# Designing a minibinder for ribosome-binding factor A

The target was ribosome-binding factor A from an unclassified Candidatus Omnitrophota bacterium.

Target sequence: MSRLERVAQQLKREISKILLSEVQDPRIGFLTVTNVKVSPDLRVAKVYYTILGDEKLRESTQEGLESATRYIRRLVAHRMKIKFIPEIRFYFDSELTRRLKVDKILDELRDETMEFDKEEDSSEQ

Starting binder sequence: QNNEEEEIKIQLIILAILYLMRRRKGKKFSREKAIKILRKMGKRRGISEDTIEQGEEYIKKIV

Computed backbone of the complex, before any changes:
């Protein structure tokens, strides 16, 4: 595994943890980090993410991530032992979102919960 | 076979479960229901049993 790959994987792990447990910004929806790409000079880390929700939630999430970037970078610096912490830039992962049919996941889940609710209603009596 | 996409798919299904649990004010999923939904959706998407089991362990921690 190359140095760039090691740094990118470590960044992905640490940023995912921070976003899950250390950032309390109501603009940020439920998201997952899909990839981290680090420039060859280690100066920039592009953090790709996807979310469940409509375009308004996507826009508010991007705004929240941008406003939290300095805080996230500070926490990463504390947790990682590298000389220079890359500048962190967040990008919505439109390609993976489309390829994995993320917009369909909520539809499938709604169908599953409707089947569960129907069975429970009829059997609870 | 590349498990990275399967892991992302499982994370997205878990996020969807959490999203609906947050929106269901009086009818939250039990842990057992959340696991059943994860398994059913994971199998439909062709996700390996190993990756589905990892998702179940994660749900047990957060639900």
């Amino acid at each position: 595994m190359s140095r760039l790959e090691r740094v990118a994987q470590q960044l992905k792990r640490e940023i995912s943890k921070i976003l899950l447990s250390e950032v309390q910004d109501p603009r940020i929806g439920f998201l997952t980090v899909t990839n981290v790409k680090v420039s060859p000079d280690l100066r920039v880390a592009k953090v790709y993410y996807t979310i469940l929700g409509d375009e308004k939630l996507r826009e508010s999430t991007q705004e929240g991530l941008e406003s939290a970037t300095r805080y996230i970078r500070r926490l990463v610096a504390h947790r990682m032992k590298i000389k220079f912490i890359p500048e962190i830039r967040f990008y919505f992962d439109s390609e993976l979102t489309r390829r994995l049919k993320v917009d369909k996941i909520l539809d499938e889940l709604r169908d599953e919960t409707m089947e569960f609710d129907k069975e429970e209603d009829s059997s609870e009596q | 076979q590349n498990n990275e996409e399967e892991e992302i798919k499982i994370q997205l299904i878990i996020l969807a479960i959490l999203y609906l649990m947050r929106r269901r004010k009086g009818k939250k999923f039990s842990r057992e229901k959340a696991i059943k939904i994860l398994r059913k959706m994971g199998k439909r998407r062709g996700i390996s049993e190993d990756t589905i089991e990892q998702g179940e362990e994660y749900i047990k921690k957060i639900v």

Every structure and outcome here came from a model's prediction rather than an experiment.

## Candidate 1

With I8V+I13A in the binder's first helix, predicted affinity fell. I8 had packed against target T34, L96 and L100, while I13 grazed target I105. Both replacements removed hydrophobic bulk, plausibly leaving that surface less well covered, but the model could not place the variant reliably.

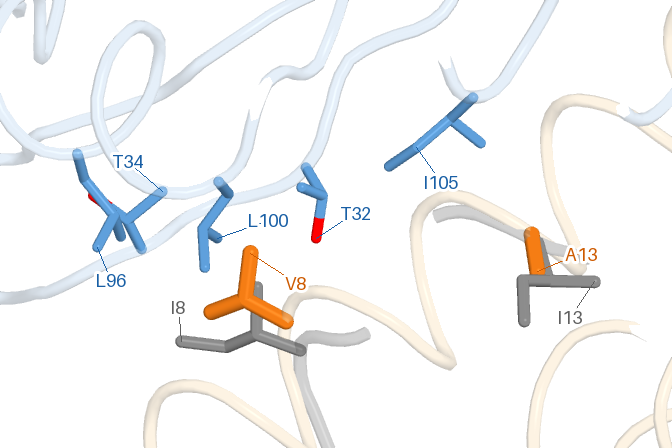
I8V+I13A near target T34, L96, L100 and I105, with old side chains gray, new ones orange and target residues blue. Here and below, any dashes link polar atoms that lie close in one sampled model; only those that persist from model to model count as bonds in the text.

## Candidate 2

E5V+L18V was predicted to be deleterious. Binder E5 had formed a salt bridge with target R99, which valine cannot make, and L18 had only brushed target F30. No dependable bound structure emerged, leaving the cause uncertain.

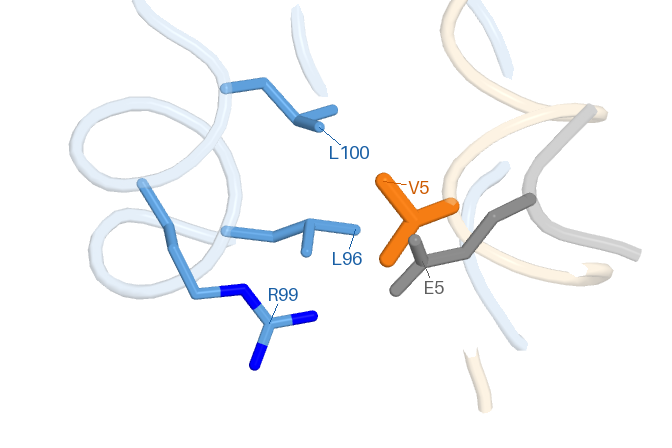
E5V beside target L96, R99 and L100.

## Candidate 3

K9L+L15Q raised predicted affinity greatly and became the running best. Binder L9 lay against target L100 as lysine had, presumably a better match for that nonpolar neighbor. Q15 still contacted target F30 and L31, giving up T32 but adding a hydrogen bond to the L31 backbone. Binder R45 also gained a hydrogen bond to the backbone of target K101. Either replacement could have driven the gain.

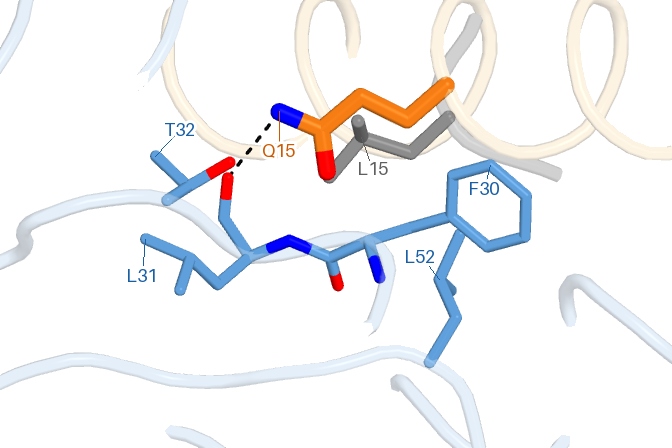
L15Q beside target F30, L31 and T32.

## Candidate 4

Predicted affinity decreased with E5A+I17L. Alanine still touched target L100 but lost the salt bridge to R99. In the same binder helix, L17 sat more firmly against target L109 than isoleucine had, apparently too little to offset the missing charge pair.

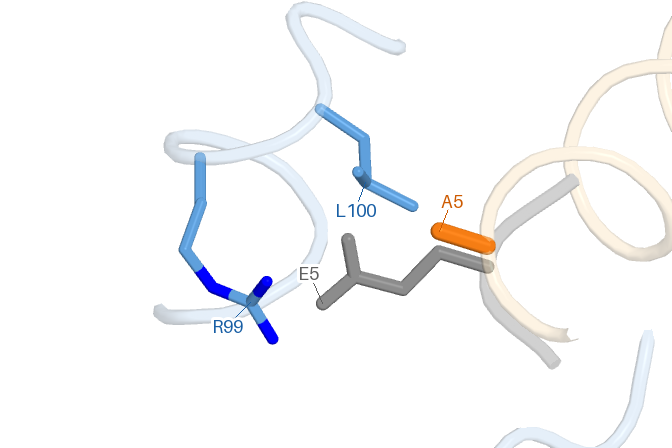
E5A beside target R99 and L100.

## Candidate 5

I8A+R24M was less likely to bind, by the model. Isoleucine had covered target T34, L96 and L100, whereas the small alanine only skimmed T32 and T34. Uncharged M24 could not keep the salt bridge to target D117, and binder Q15 lost its packing on target F30 and L31.

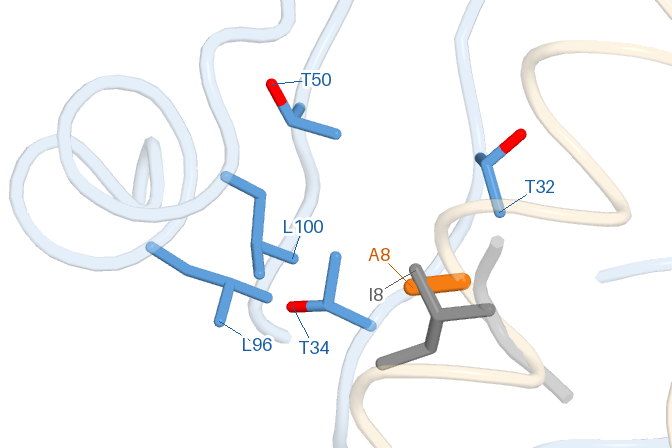
I8A among target T32, T34, L96 and L100.

## Candidate 6

I17M+R45Q was predicted to be damaging. Position 17 remained marginal to target L109. Arginine, in the binder's second helix, had hydrogen-bonded to the backbone of target L100 and K101 while forming a salt bridge with E108. The shorter, neutral glutamine kept only a hydrogen bond to E108, which probably explained the decline.

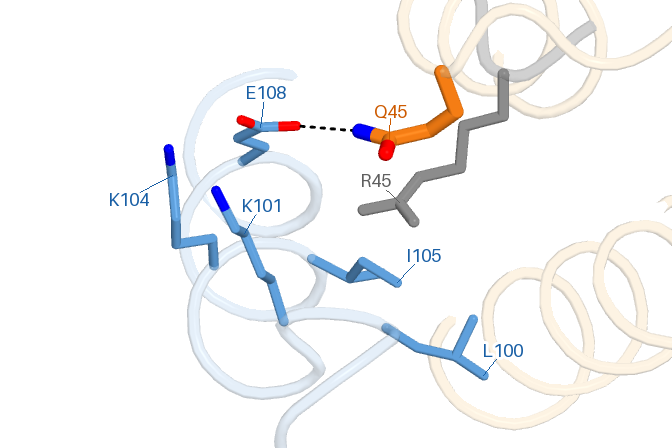
R45Q near target L100, K101 and E108.

## Candidate 7

E5Q+R45K also lowered predicted affinity. Glutamine lost the salt bridge to target R99. Lysine preserved the one to target E108 but not the backbone hydrogen bonds, suggesting that arginine's branched, donor-rich tip offered more than charge. The two losses could not be weighed separately.

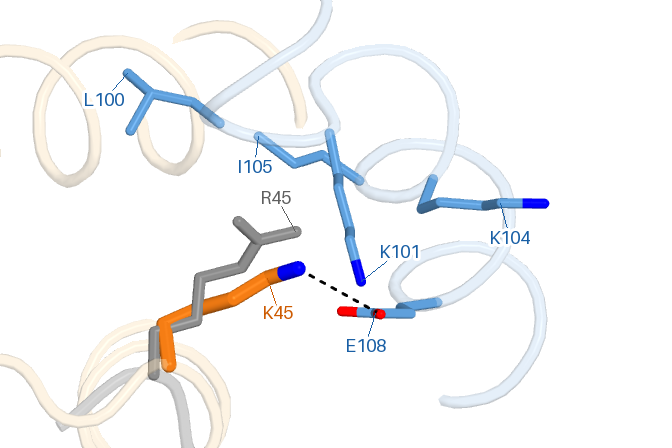
R45K near target L100, K101 and E108.

## Candidate 8

Predicted affinity fell sharply with E5D+L12F. Aspartate retained the contacts with target R99 and L100. Binder L12 had nestled among target T32, T50, V102 and I105; phenylalanine left T50 and reached I51 and L52. The larger ring may have shifted the binder, since its Q15, L20 and R45 also lost contacts, though the shorter acid could have contributed.

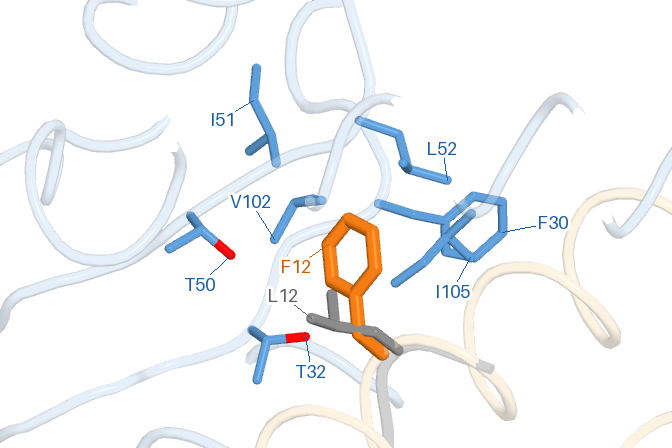
L12F among target T32, T50, I51, L52, V102 and I105.

## Candidate 9

E6Q+Y19Q was predicted to be beneficial and became the running best. Binder position 6 had no stable target contact in either form. Y19 had rested on target F30, while glutamine only grazed L52, and binder Q15 lost its hold on target L31. The contacts did not explain the improvement.

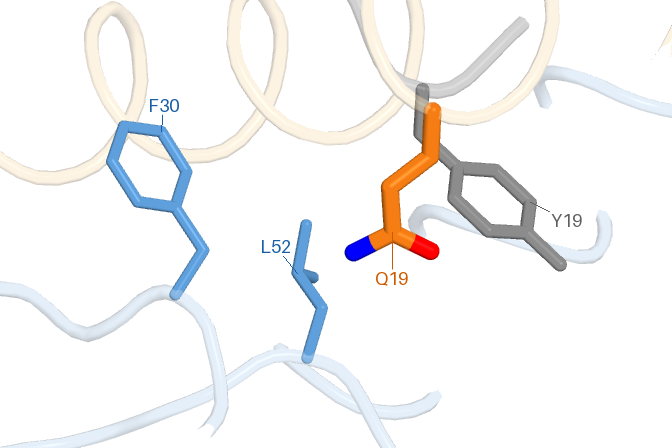
Y19Q near target F30 and L52.

## Candidate 10

E4M+R24Y was predicted to be neutral, so the running best stayed. Salt bridges from binder E4 to target K12 and from binder R24 to target D117 both gave way to glancing contacts. These pairs, toward opposite ends of the first helix, seemed dispensable, as solvent-exposed salt bridges often are.

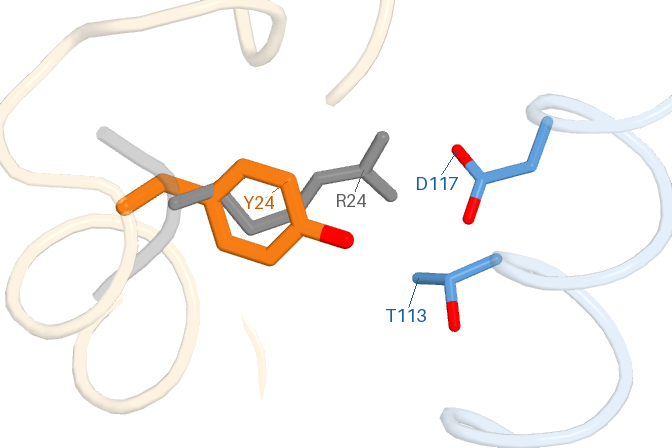
R24Y beside target T113 and D117.

## Candidate 11

Predicted affinity held about level with L9I+Q15H, and neither replacement was kept. Isoleucine met target L100 just as leucine had. Glutamine had packed only on target F30, while histidine added L31 and T32, with a hydrogen bond to the latter. The extra contacts brought no evident net gain.

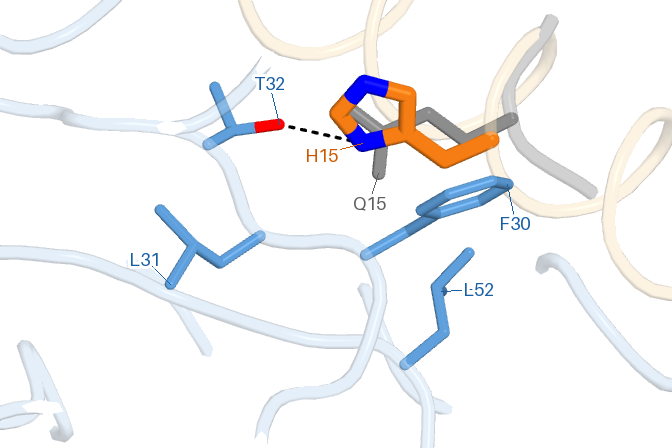
Q15H beside target F30, L31 and T32.

## Candidate 12

Q15Y+L20E increased predicted affinity, and both replacements entered the running best. Tyrosine extended beyond target F30 to L31 and the target's own L20, its broad ring plausibly suiting this hydrophobic patch. Binder E20 stayed against target L109 but left T113, and binder Q19 settled onto target F30. The tyrosine was the more obvious explanation, but was not tested alone.

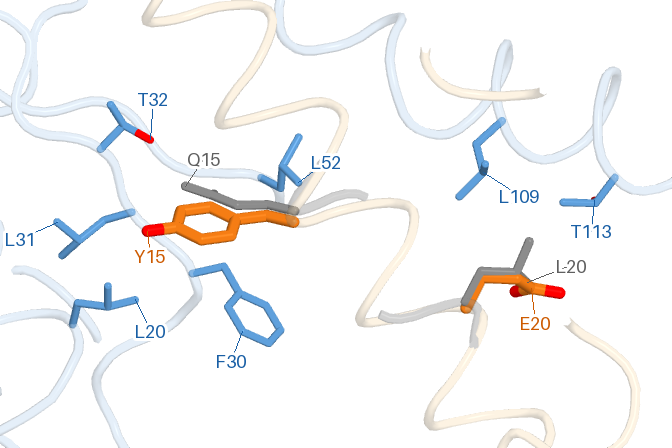
Q15Y+L20E with target L20, F30, L31, L109 and T113.

## Candidate 13

K33M+K40R, both in the second helix, was predicted to be tolerated, without displacing the running best. Methionine stayed on target F116 but gave up salt bridges to D117 and E120. Arginine preserved the bridge to target E112 and also reached F116. Either the lost bridges mattered little or new packing compensated.

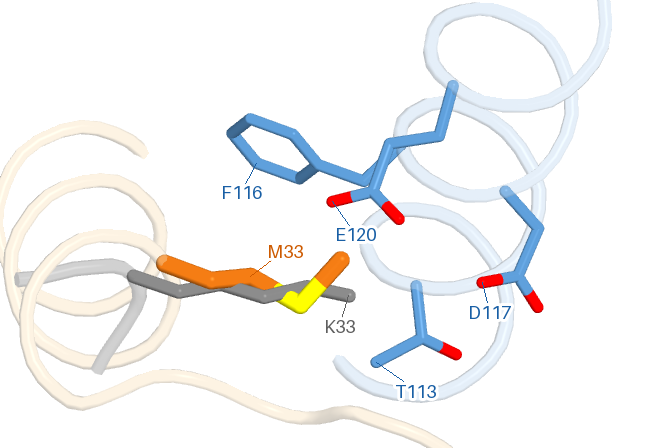
K33M near target F116, D117 and E120.

## Candidate 14

E5H+L9Y caused a large fall in predicted affinity. Histidine abandoned target R99 and L100 for L96. Tyrosine also left target L100, lying against I105 and hydrogen-bonding to E108, while binder R45 lost its bond to the target K101 backbone. The rings may have disturbed the arrangement around that arginine.

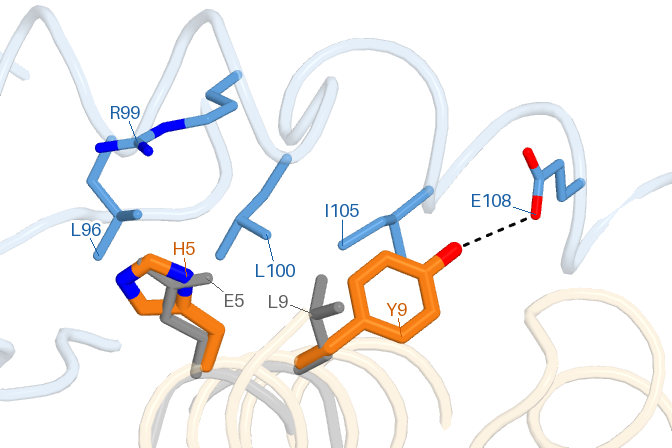
E5H+L9Y near target L96, R99, L100, I105 and E108.

## Candidate 15

E5D+I8Y was far less likely to bind, by the model. Aspartate again kept the bridge to target R99. Tyrosine retained isoleucine's packing on target T32, T34 and L96 and added hydrogen bonds to K12 and the T34 backbone. The contacts gave no clear reason for the drop; a poorly fitting ring or the shorter acid were both possible.

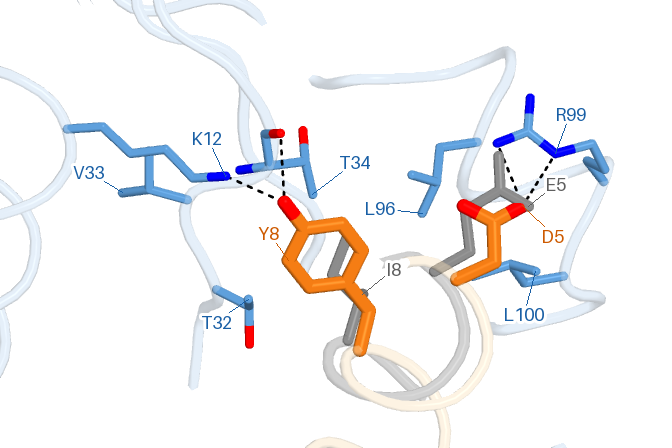
E5D+I8Y near target K12, T32, T34, L96 and R99.

## Candidate 16

Predicted affinity dropped steeply with I8L+R44Q, and the model found no convincing placement for the binder. Leucine altered the branching of a side chain that had fitted against target T32, T34 and L96. Glutamine removed the charge that had paired with target E112. Either could have been responsible.

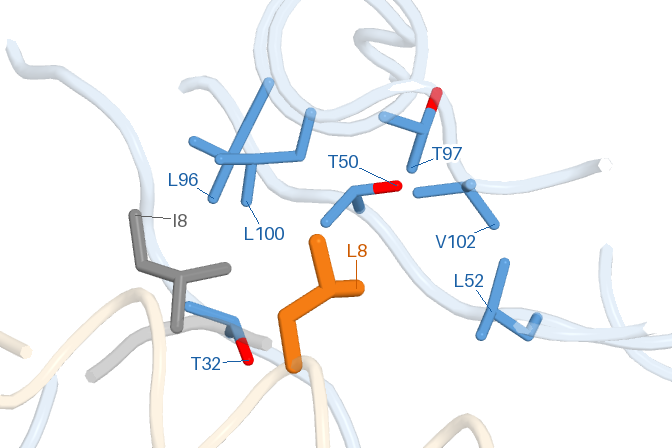
I8L near target T32, L96 and L100.

## Candidate 17

Y15V+R45Y was predicted to be deleterious. Valine touched target F30 and L52 but no longer reached target L20 or L31. Y45 packed on target I105 and hydrogen-bonded to E108, losing both the salt bridge and the backbone bonds. As with glutamine and lysine here, the missing backbone bonds were a plausible cost.

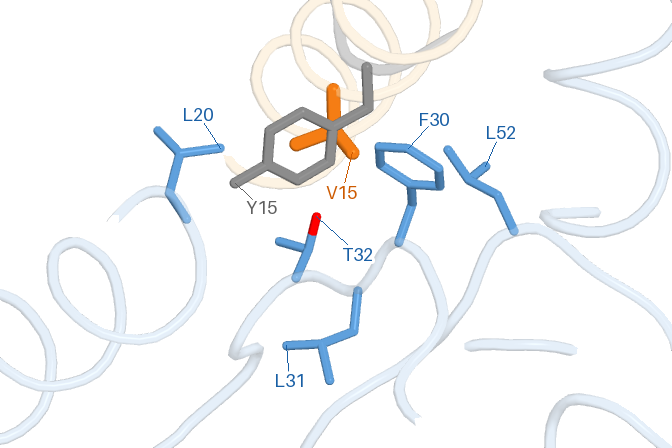
Y15V near target L20, F30, L31 and L52.

## Candidate 18

Predicted affinity decreased with A16P+I37V. Proline pressed on target L52, L106 and L109, which alanine had only brushed, but it lacks a backbone NH and may have strained the binder's first helix. In the second helix, the smaller V37 kept target E112 and F116 while losing T113.

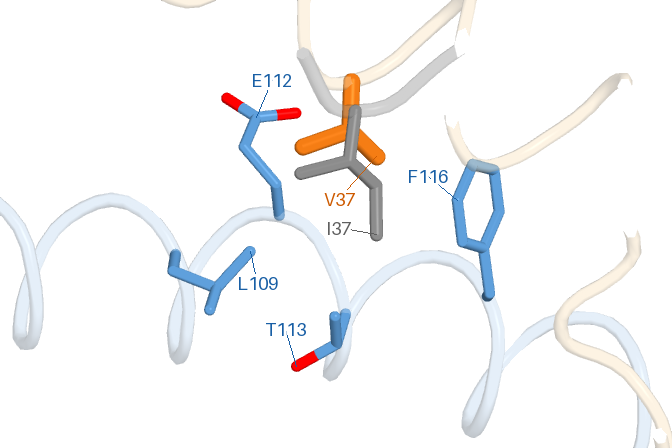
I37V beside target E112, T113 and F116.

## Candidate 19

Q19V+K36D was predicted to be severely damaging, and no reliable complex was obtained. Binder Q19 had lain against target F30, and K36 against target F116. Aspartate would bring negative charge toward an already acidic target helix, and both new residues favor helices less than those they replaced. These explanations remained conjectures.

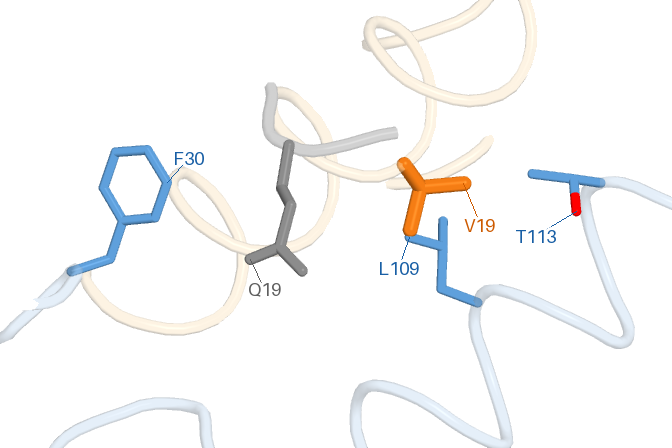
Q19V, laid onto the earlier design's pose, near target F30, L109 and T113.

## What the predictions favored

The overall best was candidate 12, carrying E6Q+K9L+L15Y+Y19Q+L20E relative to the start. Its predicted affinity was far higher, and its interface was modelled with confidence.

Final binder sequence: QNNEEQEILIQLIIYAILQEMRRRKGKKFSREKAIKILRKMGKRRGISEDTIEQGEEYIKKIV

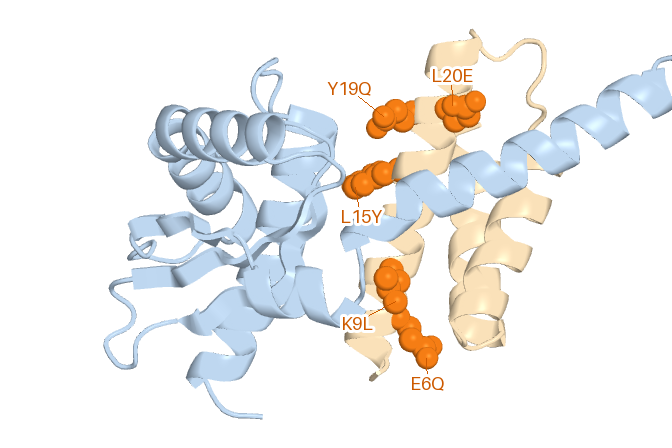
The final complex, with the target pale blue, the binder pale orange and side chains differing from the start as orange spheres.

Because replacements came in pairs, preferences at single positions remained inferences. Along the first helix, the predictions favored medium-sized aliphatic side chains: I8 against target T32, T34 and L96, leucine or isoleucine at position 9 against target L100, and L12 among target T32, T50, L52, V102 and I105. Tyrosine suited position 15, over target L20, F30 and L31, while polar Q19 and E20 were accommodated farther along.

Among charged residues, the model preferred binder E5 opposite target R99, and binder R45 bridging to target E108 and bonding to the L100 and K101 backbone. Binder I37 and M41 packed along the target's acidic helix, with positive side chains at binder positions 40 and 44 facing target E112. The salt bridges from binder positions 4, 24 and 33 appeared more expendable.

The predictions argued against replacing E5, I8 or R45, since every candidate that did so fared worse. They also discouraged aromatic rings at binder positions 8, 9 and 12, proline within the first helix, and negative charge at position 36.